# Designing a minibinder for a gamma-butyrobetaine hydroxylase-like domain

The target is a gamma-butyrobetaine hydroxylase-like N-terminal domain-containing protein from Pseudomonadota.

Target sequence: MADQQAAAAAPQSLTVHGASRVLEIAFDDGASFRIPFELLRVYSPSAEVQGHGPGQEVLQTGKRDVQITAIEPVGHYAIKPVFSDGHQSGLFTWPYLYRLGRDQESLWQQYLQRLADAGLDRDAPMPAARSGGAGAGGGCGTH

Starting minibinder: MTKNKSLEIKKDKDGYYIVLYMIDEDEDELEIYIFFPKREPTKEDIIKELEKNGLLKEFEKYLQ

Backbone model:
């Protein structure tokens, strides 16, 4: 959860790159980031992913090819991406997106370390959990 | 998702934004959001933002 007093920058523009699977954000402070959909998905600020605090995070796998199929702007402070695996509960505020963009390399290495510590392959299927998820377990992500 | 190239003006309770759809030179499918928080953008506002983003040539025919 991003609770730091980071810059209060707001996006001037936001581009969904469907084929390369990156979200590009140009902030009004001049910063510009390209954030992979997978990073957004595995760090989604939803209870499904983050739990109720530090140490309660649910490690996300099998999200390498996830798409963003829609973006819902939420007021003047956030977006809700709709991911192709059915996940749409993450409210990504501008400060959170800024942090993801700024720190994406270290966050990605932290994610890879969490996979290693858990003995999980990045491409492993998620356990058969049904809440907020795609279809029955064992399959690839839904279309 | 295959979409026709387009430019749409949208409004939510906090302002206006435009959504552009295109396929770029590298075959990437782009959905571009540009925010106008205070008022409905004029044609001149849209031209200015398209120039700023290097997209005027791509979308000038959609400003009719």

All structures and binding outcomes here are computed predictions, not measurements.

1. The first candidate makes E29M, I32L and F35M in the binder's third strand. Glu29 forms a backbone hydrogen bond with target Gly18, while Ile32 and Phe35 rest against target Thr15 and Leu14. The result is a large predicted loss, so the starting sequence remains the working design. The candidate cannot be placed reliably on the target, leaving no way to tell which mutation is responsible.

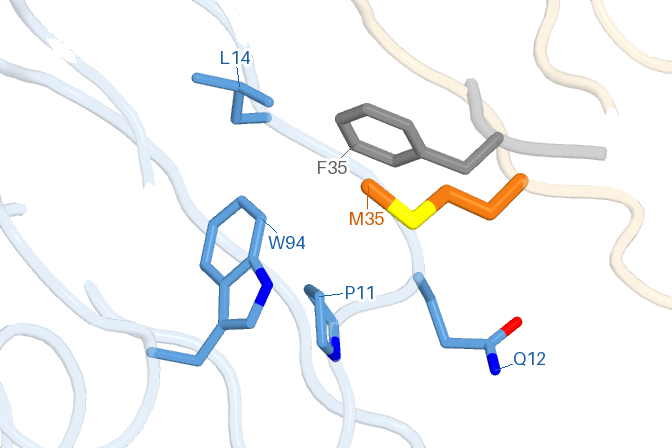
F35M near target Pro11, Gln12, Leu14 and Trp94, with the old side chain gray, the new one orange and target residues blue. In every panel, a dashed line is a polar contact in that particular model; the text goes by what most predictions agree on, which may be fewer bonds.

2. Next come D14P, D28K and F35I. Binder Asp14, in a loop, touches target Gly75 and His76; Asp28 hydrogen-bonds to the target's loop from Gly18 to Ser20; and Phe35 meets target Leu14. This is a far poorer predicted binder, with no trustworthy placement. Lysine cannot accept hydrogen bonds as aspartate does, a plausible cost, though either other mutation could matter too.

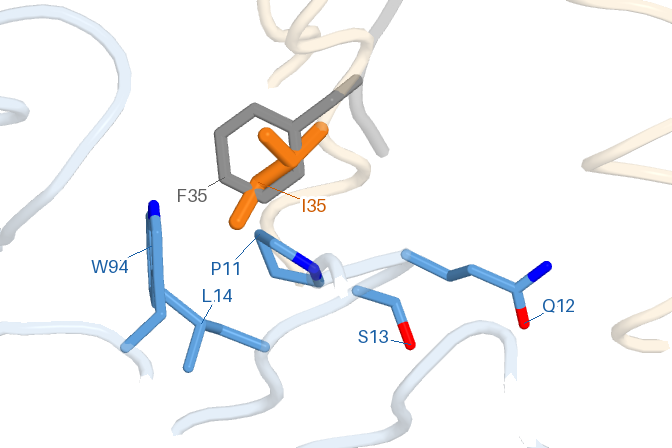
F35I with target Pro11, Gln12, Ser13, Leu14 and Trp94.

3. I34Q changes a third-strand residue that only grazes target Gln12 and Ser13. Predicted binding falls. The new glutamine reaches target Trp94, but the binder shifts, gaining some contacts while Tyr17 leaves target Pro73 and Asp28 leaves target His17. The rearrangement may cost more than it returns.

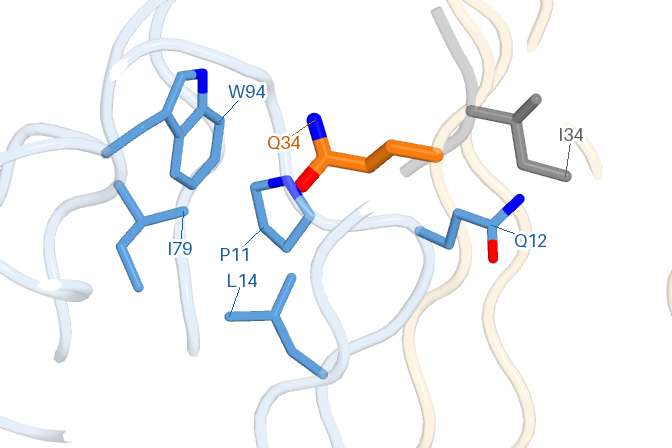
I34Q near target Gln12, Leu14 and Trp94, with the old binder laid onto the new pose.

4. D28E, E29K and Y33G all fall in the third strand. Asp28 and Glu29 bond to the target's Gly18 loop, while Tyr33 pairs its backbone with target Leu14 and leans on Ile71. The predicted loss is large, and no dependable complex emerges. Glycine removes the ring and is a weak strand former, and glutamate may overshoot the loop, but these effects cannot be separated.

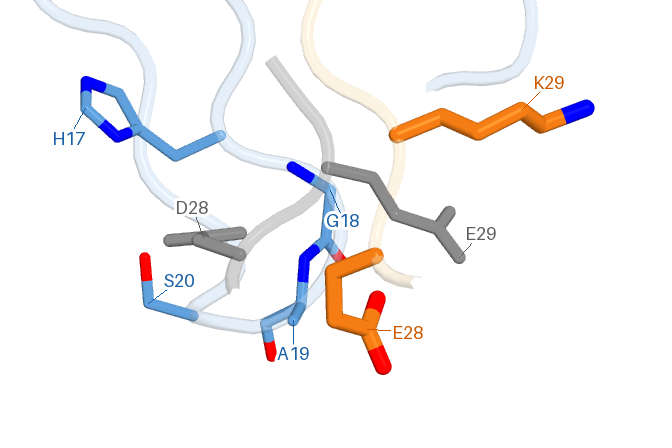
D28E and E29K by target His17 to Ser20, with the variant laid onto the earlier design's pose.

5. E29L alone alters the residue whose backbone bonds to target Gly18. The candidate is a poorer predicted binder and is set aside. Leu29 keeps the same bond and adds nothing new, so the contacts do not explain the drop.

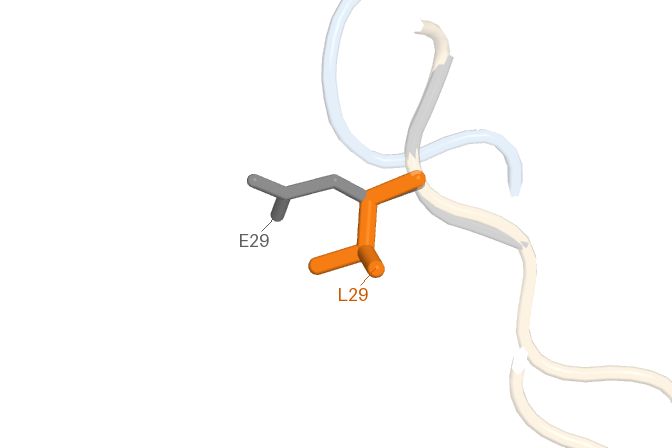
E29L, with no target residue close enough to draw.

6. This candidate combines Y17W, L30I and I34L. Tyr17, on the second strand, lies against target Pro73. On the third, Leu30 touches target Thr15 and His17, and Ile34 skims Gln12 and Ser13. A large predicted loss follows, with the binder's position left uncertain. Tryptophan might crowd the proline, but nothing isolates that effect.

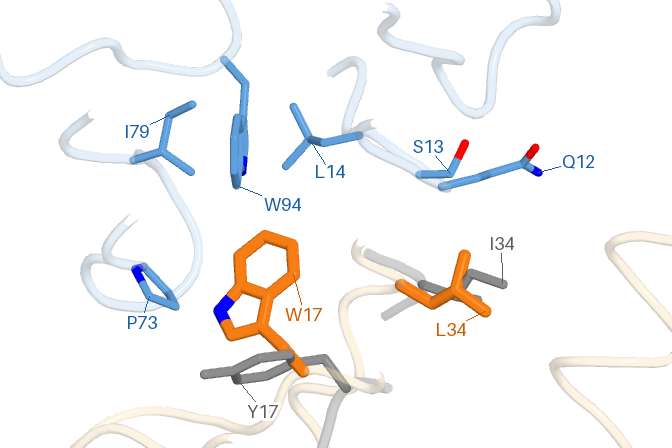
Y17W and I34L with target Gln12, Ser13, Leu14, Pro73 and Trp94.

7. N53R sits in the binder's first helix, where asparagine only just reaches target Ser13. It brings a predicted gain and becomes the working design. Arg53 hydrogen-bonds to Ser13, and binder Phe35 now touches that serine too. The longer side chain probably spans a gap that asparagine cannot, adding a helix anchor beside the paired strands.

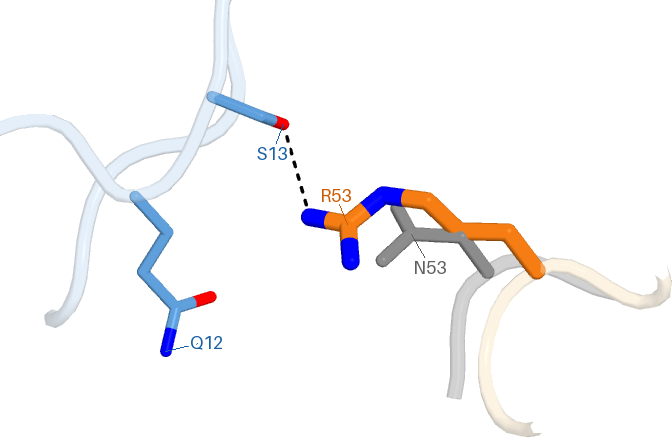
N53R beside target Gln12 and Ser13.

8. D14Q, E31G and Y33R come next. Binder Asp14 contacts target Gly75 and His76, Glu31 pairs its backbone with target Val16, and Tyr33 pairs with target Leu14 while touching and hydrogen-bonding to Ile71. The candidate is a much poorer predicted binder and has no reliable placement. Glycine may loosen the pairing strand, and arginine may bring charge to a largely nonpolar patch.

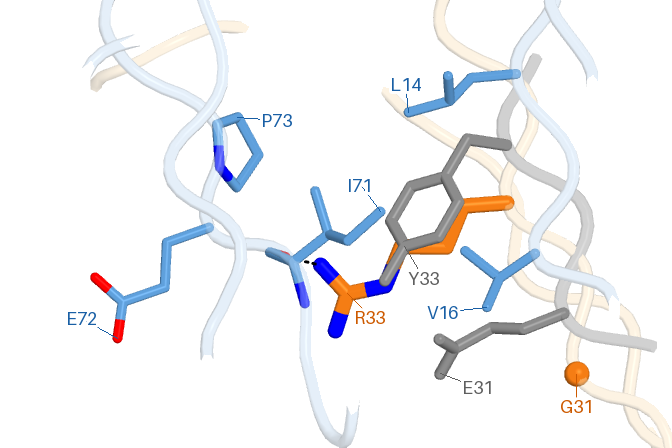
Y33R and E31G with target Leu14, Val16, Ile71, Glu72 and Pro73.

9. D14L accompanies F35Q. Asp14 still sits at target Gly75 and His76, while Phe35 nestles among target Pro11, Ser13, Leu14, Pro73 and Trp94 and bonds through its backbone to Gln12. Predicted binding drops sharply. Leu14 of the binder stays against the same loop, but Gln35 retains only the backbone bond. Vacating that mostly hydrophobic pocket is the likelier cause, though it is not tested alone.

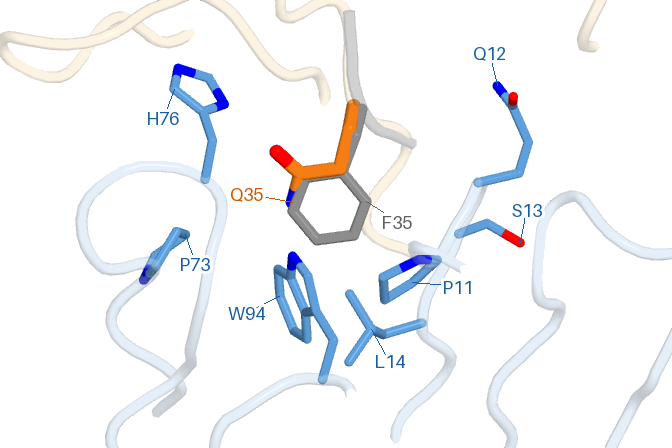
F35Q among target Pro11, Ser13, Leu14, Pro73 and Trp94.

10. The mutations here are D12E, D28S and F35M. Asp12, on the first strand, brushes target Pro73 to Gly75, Asp28 bonds to the target's Gly18 loop, and Phe35 fills the pocket by target Trp94. Together they give a large predicted loss. Glu12 gains a hold on Pro73, but Ser28 loses the loop hydrogen bonds, and Met35 keeps Pro11 and Trp94 while missing Leu14 and Pro73. Weakening both ends of the third strand probably outweighs the new contact.

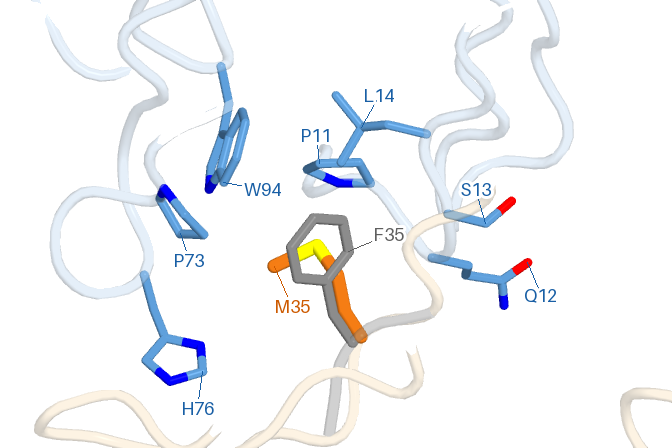
F35M among target Pro11, Gln12, Leu14, Pro73 and Trp94.

11. D12H, D14L and I32L replace the two aspartates near target Pro73 to His76 and the isoleucine on target Thr15. The outcome is a predicted loss. Binder His12 meets Pro73 and binder Leu14 touches Gly75, but Leu32 makes only glancing contact, and Arg53 loses its bond to target Ser13. Those weakened contacts may account for the result.

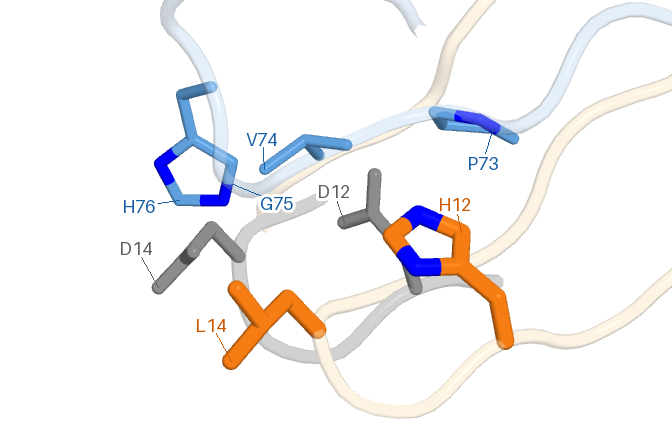
D14L and D12H beside target Pro73, Val74, Gly75 and His76.

12. D14P, D28A and R53N change the binder residues that hydrogen-bond to target His76, the Gly18 loop and Ser13, respectively. This makes a far poorer predicted binder, with no credible placement. Reverting position 53 undoes an earlier predicted gain, and alanine has no side-chain atoms for hydrogen bonding, so several costs probably add up.

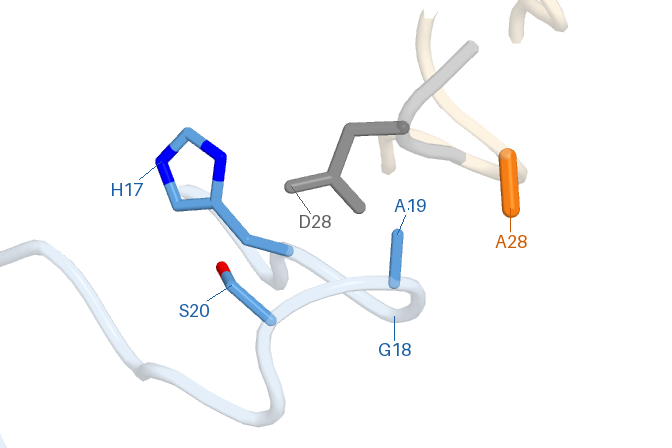
D28A by target His17, Gly18, Ala19 and Ser20.

13. This candidate carries D12I, D26N and Y33F. Asp12 lightly contacts target Pro73 to Gly75, Asp26 lies in a loop with no lasting target contact, and Tyr33 pairs with target Leu14 and bonds to the backbone of Ile71. There is a predicted gain, and all three mutations enter the working design. Ile12 rests on target His76, while Phe33 gives up the Ile71 hydrogen bond but nestles against Leu14, Ile71 and Pro73. Asn26 stays uninvolved. Better nonpolar packing is a reasonable explanation, though no single mutation can claim it.

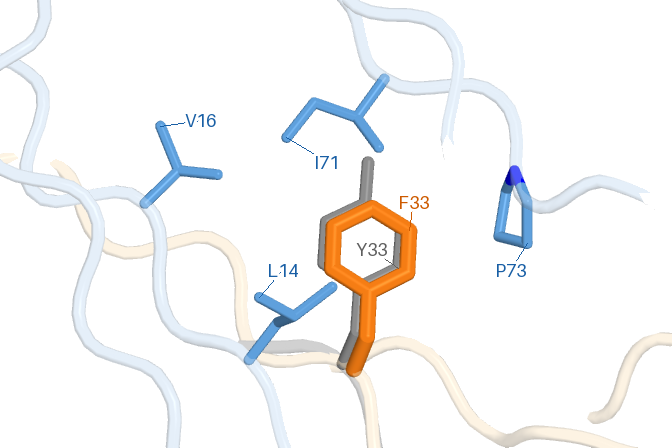
Y33F with target Leu14, Val16, Ile71 and Pro73.

14. I12A, E29R and I32T affect binder residues that meet target His76, Gly18 and Thr15, in that order. Predicted binding weakens. Ala12 loses hold of the target, Arg29 keeps the backbone bond, and Thr32 trades packing for a hydrogen bond to Thr15. That bond apparently cannot offset the combined changes, which remove nonpolar surface at positions 12 and 32.

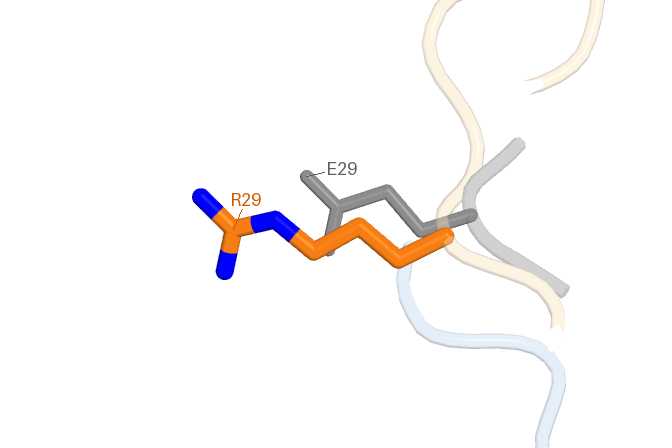
E29R, with no target residue near enough to show.

15. T2Y changes a residue near the binder's N-terminus with no consistent target contact, and L30I changes the leucine against target Thr15 and His17. The pair makes a better predicted binder and is carried forward. Yet Tyr2 does not engage the target, Ile30 only skims Thr15 and Val16, and Asp28 loses its His17 contact and a bond to Ser20. The contacts do not explain the gain, although isoleucine's preference for strands might help.

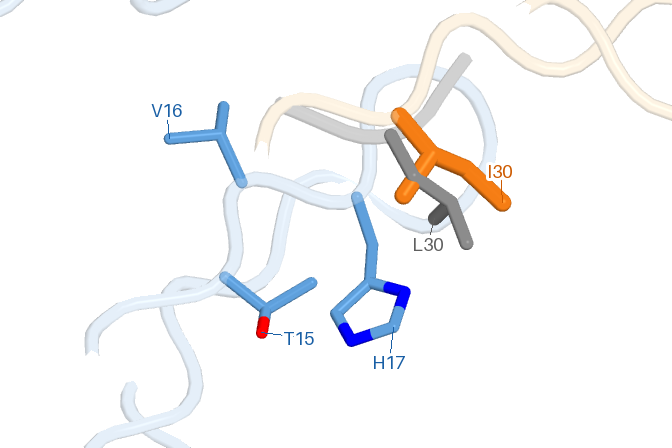
L30I beside target Thr15, Val16 and His17.

16. E31L and E40K replace two binder glutamates, the first paired through its backbone with target Val16 and the second in a loop that does not engage the target. A predicted loss results. Leu31 keeps the pairing and also leans on Val16, while Lys40 finds no partner. Nothing in these contacts accounts for the decline.

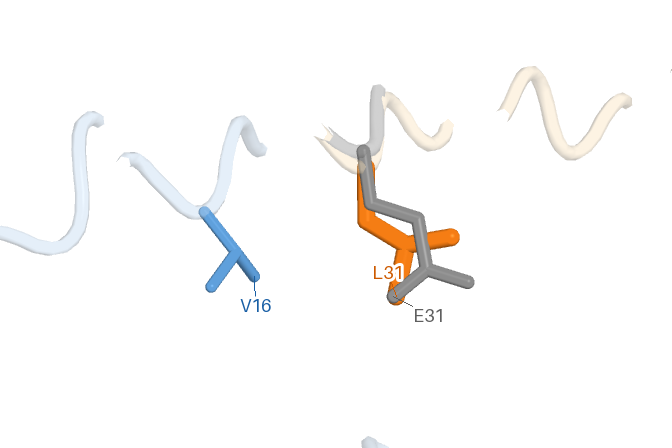
E31L next to target Val16.

17. Now I12L, G15S and R53S are combined. Ile12 touches target Gly75 and His76, Gly15 on the second strand grazes His76, and Arg53 bonds to target Ser13. The predicted loss is large. Leu12 shifts toward Pro73 and Val74, Ser15 remains marginal, and Ser53 falls out of contact. Losing arginine's reach probably contributes, in keeping with candidate 7, but the other mutations may share the cost.

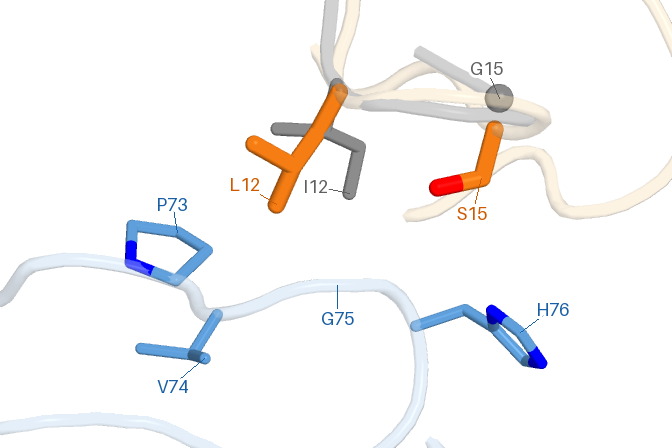
I12L and G15S beside target Pro73, Val74, Gly75 and His76.

18. L20I, E29P and K61E are tried together. Leu20, on the second strand, and Lys61, on the second helix, have no lasting target contacts, while Glu29 has its backbone bond to target Gly18. The candidate shows a predicted gain and becomes the working design. Pro29 keeps the bond, presumably through its carbonyl since proline lacks an amide hydrogen, and also presses against Gly18. Binder Ile12 picks up target Val74. Proline may fix the backbone in a useful shape, though Ile20 and Glu61 could help indirectly.

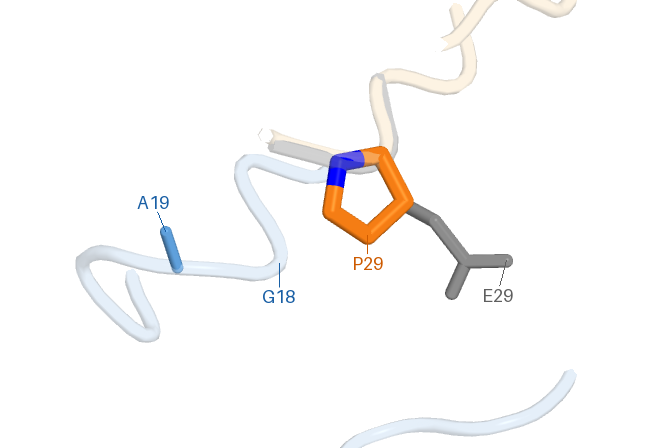
E29P beside target Gly18 and Ala19.

19. Y17D swaps the binder ring lying on target Pro73 for a short, charged side chain. It is a poorer predicted binder and is not kept. Asp17 loses contact with the target, Phe33 and Phe35 both let go of Pro73, and Ile12 leaves Val74, despite minor new contacts elsewhere. Tyrosine seems to support a whole cluster of side chains around the proline.

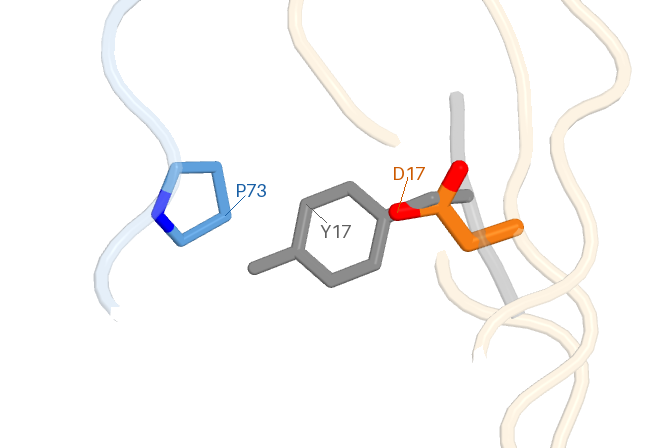
Y17D near target Pro73.

The best design is candidate 18, a far better predicted binder than the start, with a confidently modelled interface. It carries T2Y, D12I, L20I, D26N, E29P, L30I, Y33F, N53R and K61E.

Final sequence: MYKNKSLEIKKIKDGYYIVIYMIDENEDPIEIFIFFPKREPTKEDIIKELEKRGLLKEFEEYLQ

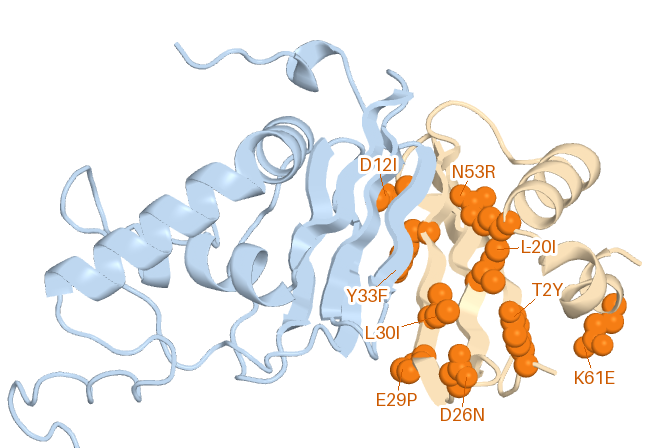
The final complex, with the target pale blue, the binder pale orange and side chains that differ from the start shown as orange spheres.

For this target, the predictions favor a binder strand running along the target's own, with backbone bonds from Pro29, Glu31, Phe33 and Phe35 to target Gly18, Val16, Leu14 and Gln12. They also favor nonpolar side chains around target Leu14 and Pro73. Binder Phe35 fills the pocket reaching Pro11 and Trp94, Phe33 extends to Ile71, Tyr17 lies on Pro73, and Ile12 covers Pro73 to Gly75. Ile32 adds a branched contact on target Thr15.

Polar anchors complete the modelled interface: a short hydrogen-bond acceptor, Asp28, for the backbone of target Gly18 and Ala19, and a long donor, Arg53, for target Ser13.

On single-mutation evidence, the predictions argue against aspartate at binder position 17, leucine at 29 and glutamine at 34. Combined mutations also suggest avoiding glycine in the pairing strand, replacements for Asp28, Ile32 or Phe35, and short side chains at 53, though each is less certain individually.